Q: What is the target, and where does the binder sit?

A: It is a SWIM-type domain-containing protein from Eubacteriales. The binder, a nanobody, is modelled against a strand, a helical face and nearby loops. Every structure and binding outcome here is predicted, and none is measured.

Q: Here is the target: MKTSKYLKIDQNLHHSKWHYVRIRKNRGPKDLYVLCTCPHSQNLFEIITCDQLTCKHEESYALGLSKDKTWLIDYVVELIDGIYNTKTLTYEMLEAK

And the starting nanobody: EVQLVESGGGLVQPGRSLTLSCAASGFTFSSPRDGWYRQAPGKQRELVAAIYRDRAKYADSVKGRFTISRDNAKNSIYLQMNSLRPEDTALYYCAALFYSGSQLALYWGQGTQVTVSS

In silico complex, binder last:
């Protein structure tokens, strides 16, 4: 998977450098969630455990990493506010390094 | 199939109250974020109120007058609008963020018109 310039990593996540390297190869543990874009559907985002990453995620952009799914959902809410409320963000901007 | 159906709009005099309702059908209404947006003629759509888990957020122009709430038993969210002003006149939209498997989608209702005038 690719990495977005809007990637946020939970500051409570241990070994974040290691996880960062592994997700770019579509790998990671079953207790780590990734938030990413959806290049192959009409949906906005996906939140999935890293052990479920496949070749379908090759063109997805990672936006968040955490063992806490709620932390990632909080970031989704922030992104939606940027797109639809403050209009300071577009979805296309998320799909850039 | 997900549907969001707004109701409760109408014509009211300034200072009166309205309650808007939004019912979800096709799926359980369990969105991580639900909200009300409005669009007045010639203006951009703006957030009015949002609920996330147990927290509510309001636009400054409606704070203290409007209240968002959720009824999980009825799979619905509501907007209580008190002390209505002519500048509250707009088409009001319900919006919800739904899971489709592991993916999240944003759905919009068709809107309900609120008109505040003498």
């Amino acid at each position: 998977m690719k990495t977005s310039k809007y990637l946020k990593i939970d500051q409570n996540l241990h070994h974040s450098k290691w996880h960062y390297v592994r997700i770019r190869k579509n790998r990671g543990p079953k207790d780590l969630y990734v938030l990413c874009t959806c290049p192959h559907s009409q949906n906005l985002f996906e939140i999935i455990t890293c052990d479920q990453l496949t070749c379908k995620h090759e063109e997805s952009y990672a936006l968040g990493l955490s063992k806490d799914k709620t932390w990632l959902i909080d970031y989704v809410v922030e992104l939606i506010d940027g797109i639809y409320n403050t209009k300071t963000l577009t979805y296309e901007m998320l799909e850039a390094k | 199939e997900v549907q969001l159906v707004e109701s409760g709009g109408g014509l009211v005099q300034p200072g009166r109250s309205l309650t808007l309702s939004c019912a979800a059908s096709g799926f359980t209404f369990s969105s991580p974020r639900d909200g009300w947006y409005r669009q007045a003629p010639g203006k951009q759509r703006e957030l009015v109120a949002a609920i996330y888990r147990d927290r509510a957020k309001y636009a400054d122009s409606v704070k203290g007058r409007f209240t968002i709430s959720r009824d999980n038993a009825k799979n619905s969210i509501y907007l209580q609008m008190n002390s209505l002003r002519p500048e509250d006149t707009a088409l009001y939209y319900c919006a919800a963020l739904f899971y489709s498997g592991s993916q999240l989608a944003l759905y919009w209702g068709q809107g309900t018109q609120v008109t505040v005038s003498s």

How do they meet?

A: Numbering each chain sequentially, CDR3 residues Ser102 and Leu104 form backbone hydrogen bonds with the target strand at Leu44, Phe45 and Ile47. CDR1 and CDR2 face the helix, while the framework covers target Tyr84. This nanobody is the first working design, on which mutations are made.

Q: Does combining Pro32 to Ser, Arg33 to Lys, Ser100 to Thr and Leu104 to Pro improve binding?

A: No, a large regression is predicted, with no reliable pose. Proline lacks a backbone NH, so at 104 it may disrupt pairing with the target strand.

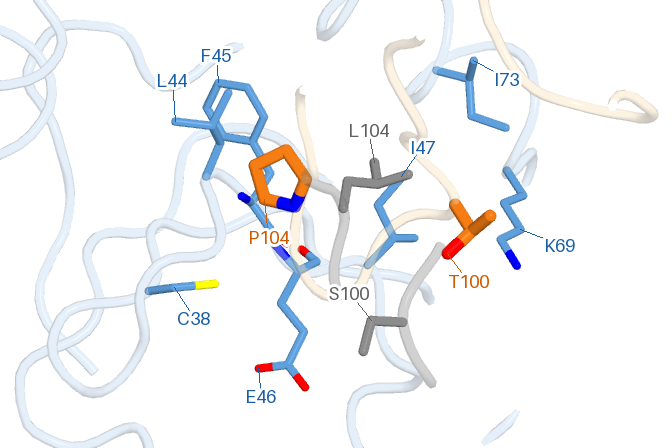
Leu104 to Pro and Ser100 to Thr overlaid on the earlier pose near target Leu44 and Phe45, with old side chains gray, new ones orange and target residues blue. In every panel, a dashed line is a polar contact in that particular model; the text counts only contacts that most of the models share.

Q: With Tyr52 to Asp, Lys57 to Val, Leu97 to Asp and Ser100 to Arg, would binding get stronger?

A: No, it is expected to weaken sharply, and placement is uncertain. Tyr52 originally hydrogen-bonds to target Asp74 and Lys57 pairs with target Asp81, so added acids may be repelled.

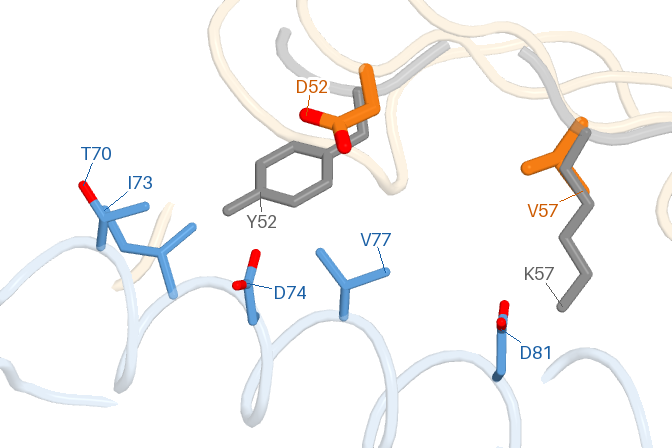
Tyr52 to Asp and Lys57 to Val overlaid on the earlier pose near target Asp74 and Asp81.

Q: Does the mutant with Arg33 to Asn and Leu104 to Lys lose affinity?

A: Yes, predicted affinity falls steeply, with no dependable complex. Asparagine cannot keep Arg33's salt bridge to target Asp81, and lysine probably suits leucine's greasy site poorly.

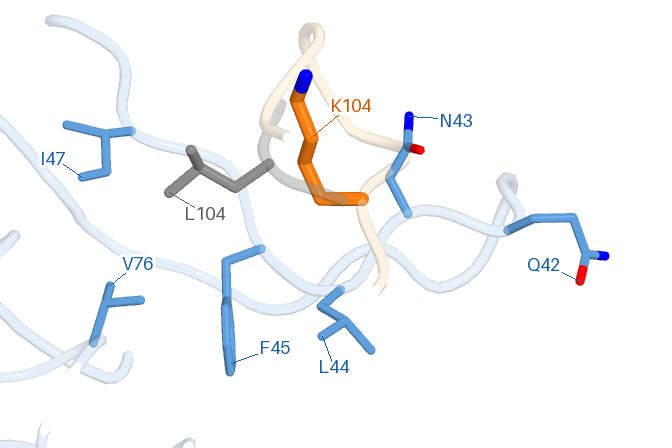
Leu104 to Lys overlaid on the earlier pose near target Phe45, Ile47 and Val76.

Q: Does Arg33 to Leu, with Gln103 to Asn, Leu104 to Tyr and Ala105 to Gly, outperform the working design?

A: No, it is predicted to underperform. Position 33 loses its salt bridge, Asn103 retains only target Glu46, and Tyr104 loses target Leu44 and Val76 while reaching Ile73. New framework contacts apparently do not compensate.

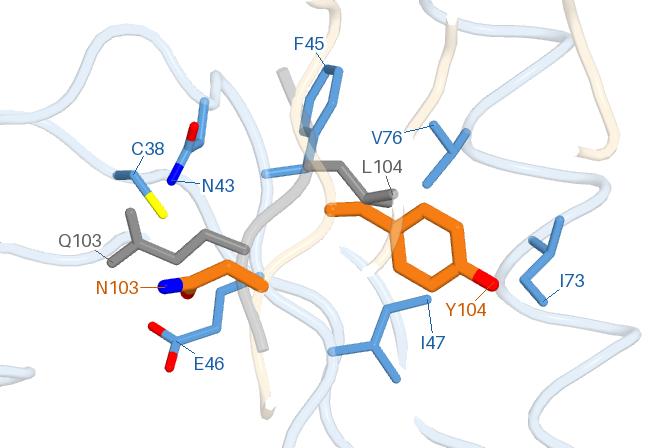
Leu104 to Tyr and Gln103 to Asn near target Glu46, Ile47 and Ile73.

Q: Do Pro32 to Leu, Arg55 to Ser, Gln103 to Lys and Leu106 to Glu weaken the interaction?

A: Yes, the modelled interaction weakens. Lys103 lacks glutamine's hydrogen bonds to target Ser41 and Asn43. Glu106 puts a possibly unwelcome charge against target Tyr84, which loses contact with binder Tyr37.

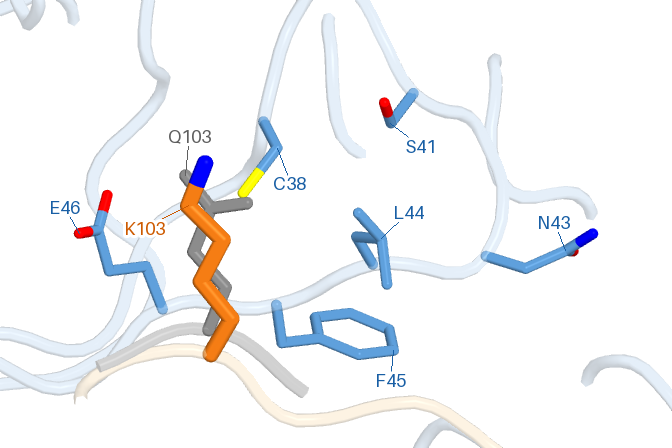
Gln103 to Lys near target Cys38, Asn43 and Glu46.

Q: Do Arg33 to Lys, Arg53 to Lys, Arg55 to Phe and Ser102 to Gln make a weaker or stronger partner?

A: Weaker, the prediction suggests. Lys33 keeps the salt bridge but leaves target Val77. Gln102 trades target Glu46 for Ile48 and Gln52, and binder Tyr52 shifts its hydrogen bond from target Asp74 to Asp81.

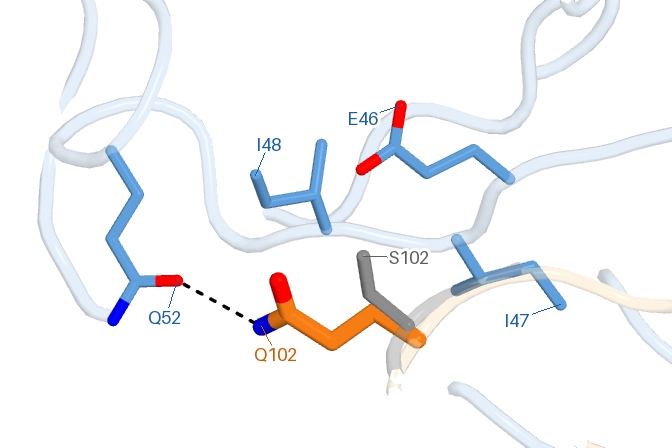
Ser102 to Gln near target Glu46, Ile48 and Gln52.

Q: Is Ser102 to Met with Leu104 to Ile an improvement?

A: No, it is a predicted regression. Ile104 keeps leucine's partners, while Met102 loses the hydrogen bond to target Glu46. That loss may matter, though isoleucine's different shape could too.

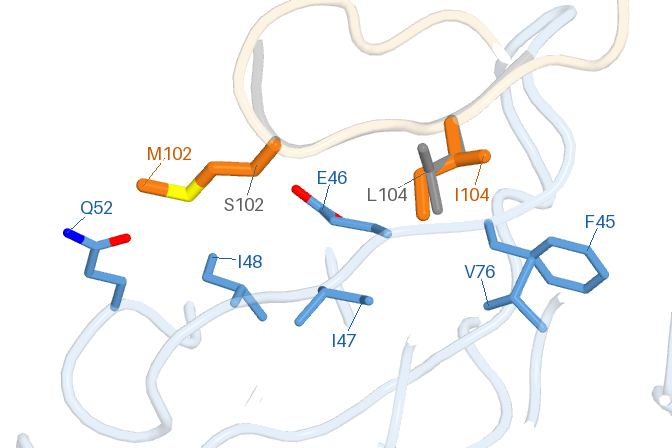
Leu104 to Ile and Ser102 to Met near target Phe45, Glu46 and Ile48.

Q: If the binder carried Ser102 to Trp and Ala105 to Gln, would binding strengthen?

A: No, computed binding weakens instead. Gln105 still touches target Asn43. Trp102 lies against target Glu46 and Ile48 without serine's hydrogen bond to Glu46, suggesting that bulk cannot replace it.

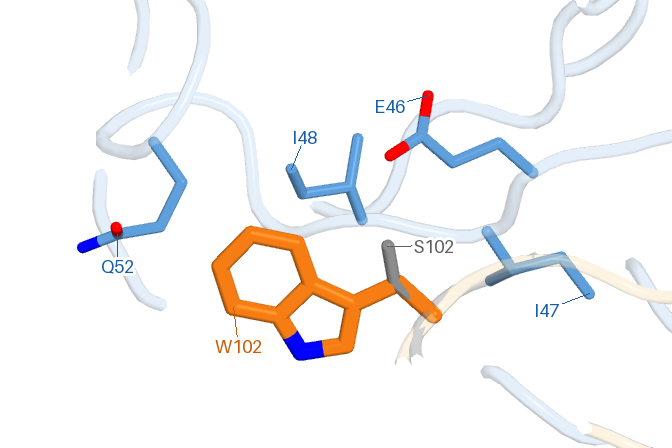
Ser102 to Trp near target Glu46 and Ile48.

Q: Is affinity lost with Arg53 to Ser, Lys57 to Arg, Ser100 to Arg and Leu104 to Arg?

A: Yes, a large loss is predicted, and no trustworthy pose emerges. A plausible cause is charge at 104, where leucine nestles among target Phe45, Ile47 and Val76.

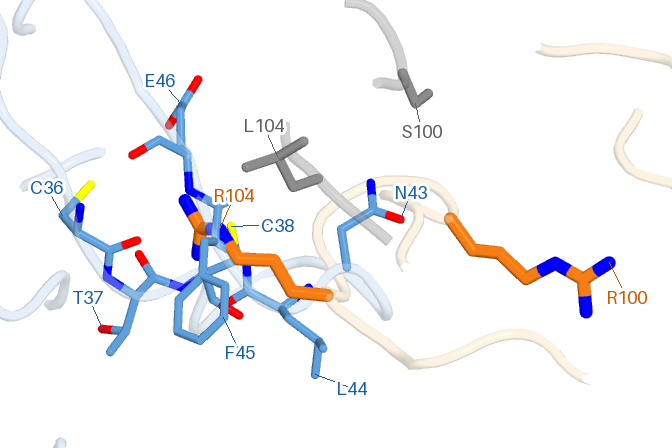
Leu104 to Arg and Ser100 to Arg overlaid on the earlier pose near target Asn43 and Phe45.

Q: Does a mutant with Arg33 to Lys, Leu97 to Tyr, Ser100 to Tyr and Gln103 to Arg outperform the working design?

A: No, it is predicted to fall far short. Three larger side chains might crowd CDR3, but the pose is too uncertain for contacts to explain the result.

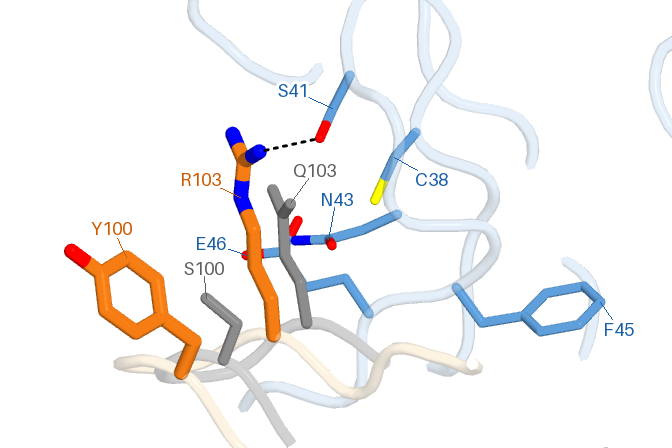
Gln103 to Arg and Ser100 to Tyr near target Cys38, Asn43 and Glu46.

Q: Do Gln103 to Phe and Leu106 to Tyr weaken the interaction?

A: No, the modelled interaction tightens. Phe103 gives up glutamine's hydrogen bonds but still covers target Cys38, Asn43 and Glu46. Tyr106 reaches target Ile80 as well as Tyr84, and binder Leu97 settles against target Val76. Broader hydrophobic contact probably helps. This mutant becomes the working design.

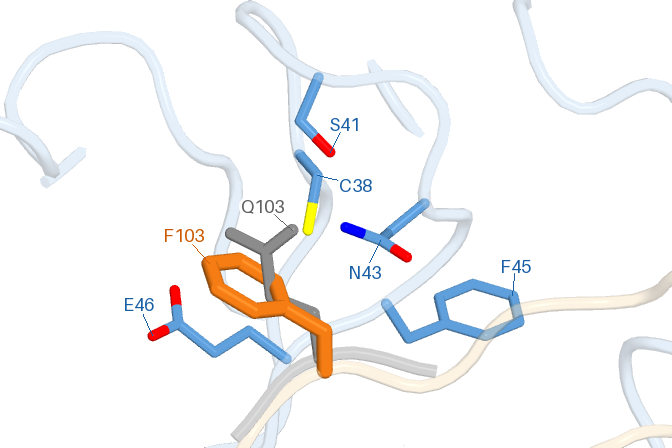
Gln103 to Phe near target Cys38, Asn43 and Glu46.

Q: Is the binder a weaker or stronger partner with Arg33 to Thr, Leu97 to Lys, Tyr99 to Phe and Leu104 to Val?

A: Much weaker, by prediction. Thr33 loses the salt bridge, the shorter Val104 no longer reaches target Ile47 or Val76, and Lys97 brings charge against target Ile80. Each could contribute.

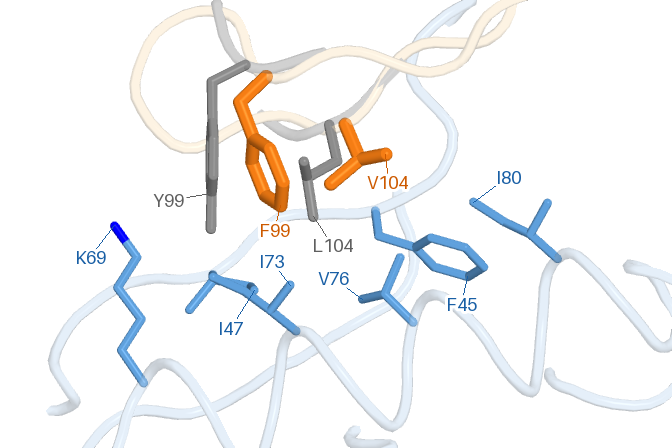
Leu104 to Val and Tyr99 to Phe near target Phe45, Ile47 and Ile73.

Q: Do Arg53 to Tyr, Lys57 to Tyr, Phe103 to Asp and Leu104 to Lys improve binding?

A: No, a severe regression is predicted, without a credible pose. Tyr53 cannot keep the working design's salt bridge to target Asp74. Asp103 may repel target Glu46, and Lys104 would face hydrophobic neighbors.

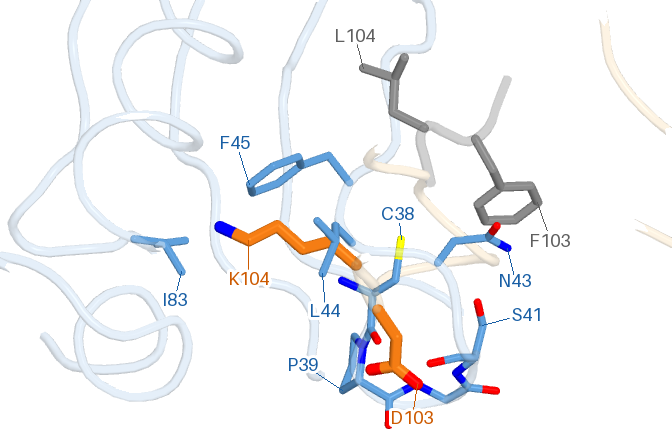
Leu104 to Lys and Phe103 to Asp overlaid on the earlier pose near target Asn43 and Phe45.

Q: Would Tyr52 to Gln and Phe103 to Thr strengthen binding?

A: No, predicted binding stays about the same. Gln52 loses target Asp74 but keeps Val77, while Thr103 leaves target Cys38 and gains a hydrogen bond to Asn43. These changes may offset each other, and neither mutation is kept.

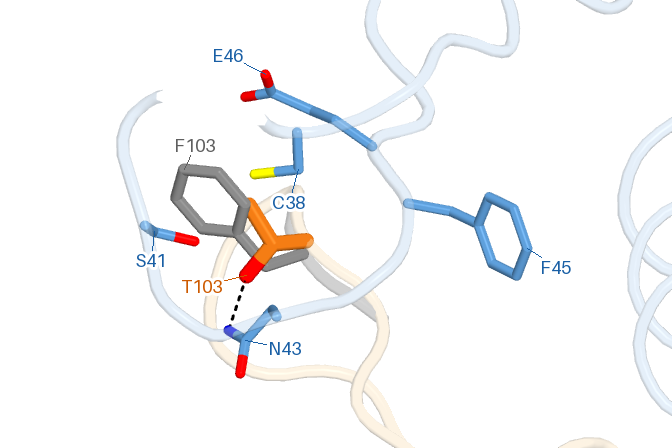
Phe103 to Thr near target Cys38, Asn43 and Glu46.

Q: Do Tyr99 to Asp, Ser102 to Tyr, Phe103 to Leu and Leu104 to Ile cost affinity?

A: Yes, computed affinity drops greatly, although Asp99 forms a salt bridge with target Lys69. CDR3 appears to slip along the strand: the backbone at 104 now bonds to target Ile47 instead of Leu44 and Phe45.

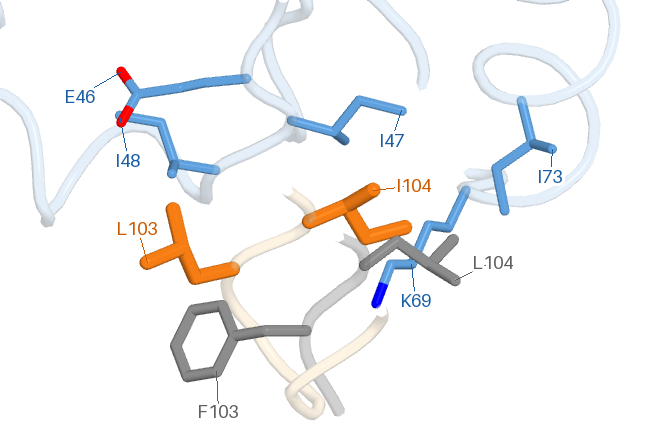
Leu104 to Ile and Phe103 to Leu near target Ile47 and Ile48, with the old binder overlaid on the new pose.

Q: Does combining Arg33 to Tyr, Arg55 to Ile, Phe98 to Tyr and Leu104 to Phe outperform the working design?

A: Yes, it is predicted to outperform, and all four mutations enter the working design. Tyr33 replaces the salt bridge to target Asp81 with a hydrogen bond, keeps Val77 and adds Ile80. Phe104 retains leucine's contacts and may fill the space better. Positions 55 and 98 make no lasting target contact, so they seem less likely contributors.

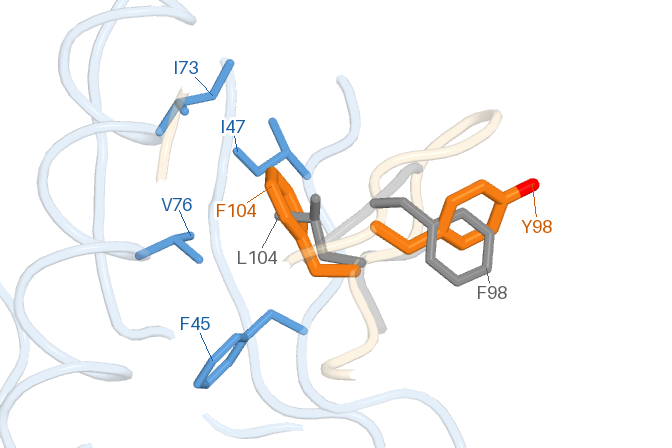
Leu104 to Phe and Phe98 to Tyr, shown with target Phe45, Ile47 and Val76.

Q: Do Ala105 to Ser and Tyr106 to Leu weaken the interaction?

A: Yes, the predicted weakening is large. Ser105 gains a hydrogen bond to target Asn43, but Leu106 loses target Ile80. Binder Tyr33 also loses its hydrogen bond and Leu97 leaves target Val76, hinting that Tyr106 supports neighboring contacts.

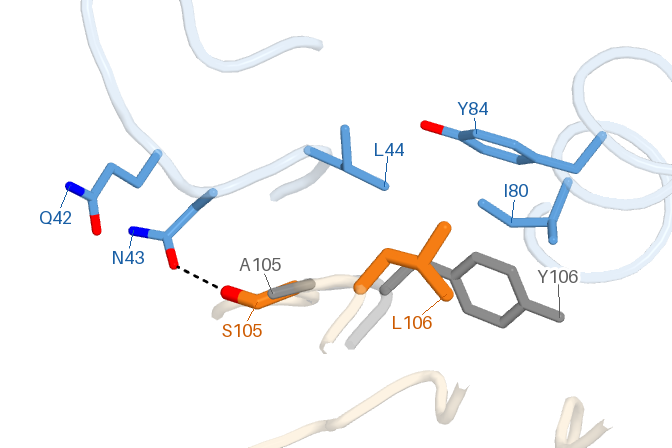
Tyr106 to Leu and Ala105 to Ser near target Asn43, Ile80 and Tyr84.

Q: Do Tyr33 to Arg and Phe103 to Leu make a weaker or stronger partner?

A: Weaker, it appears from the prediction. Arg33 restores the salt bridge but gives up target Ile80, and Leu103 loses target Cys38. The lost packing may outweigh the recovered charge pair.

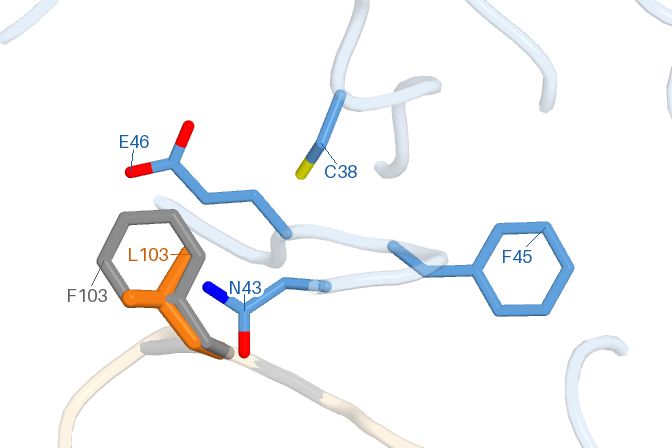
Phe103 to Leu near target Cys38, Asn43 and Glu46.

Q: Which design comes out best?

A: The one carrying Arg33 to Tyr, Arg55 to Ile, Phe98 to Tyr, Gln103 to Phe, Leu104 to Phe and Leu106 to Tyr. It is predicted to bind far better than the start, with a confidently modelled interface.

Its sequence is: EVQLVESGGGLVQPGRSLTLSCAASGFTFSSPYDGWYRQAPGKQRELVAAIYRDIAKYADSVKGRFTISRDNAKNSIYLQMNSLRPEDTALYYCAALYYSGSFFAYYWGQGTQVTVSS

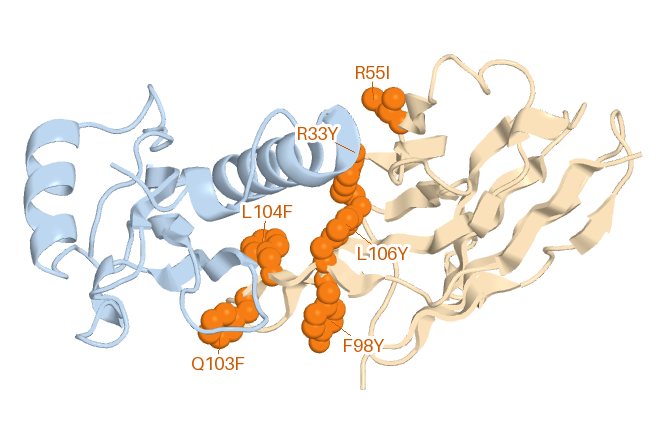
The final complex, with the target pale blue, the binder pale orange and side chains differing from the start as orange spheres.

Q: What does this target want from a binder?

A: No mutation appears alone, so individual preferences are inferences. The predictions favor a CDR3 paired with the target strand through the backbones of 102 and 104. They favor a small serine at 102, hydrogen-bonded to target Glu46, and phenylalanine or leucine at 104 against target Phe45, Ile47 and Val76. Position 103 suits phenylalanine, though threonine seems tolerated.

Along the helix, they favor tyrosines at 33 and 106, which share target Ile80 and reach Asp81 and Tyr84 respectively. Binder Leu97 adds hydrophobic contact, while binder Arg53 and Lys57 complement target Asp74 and Asp81. They disfavor charge or proline at 104, charge at 97, and larger side chains at 102.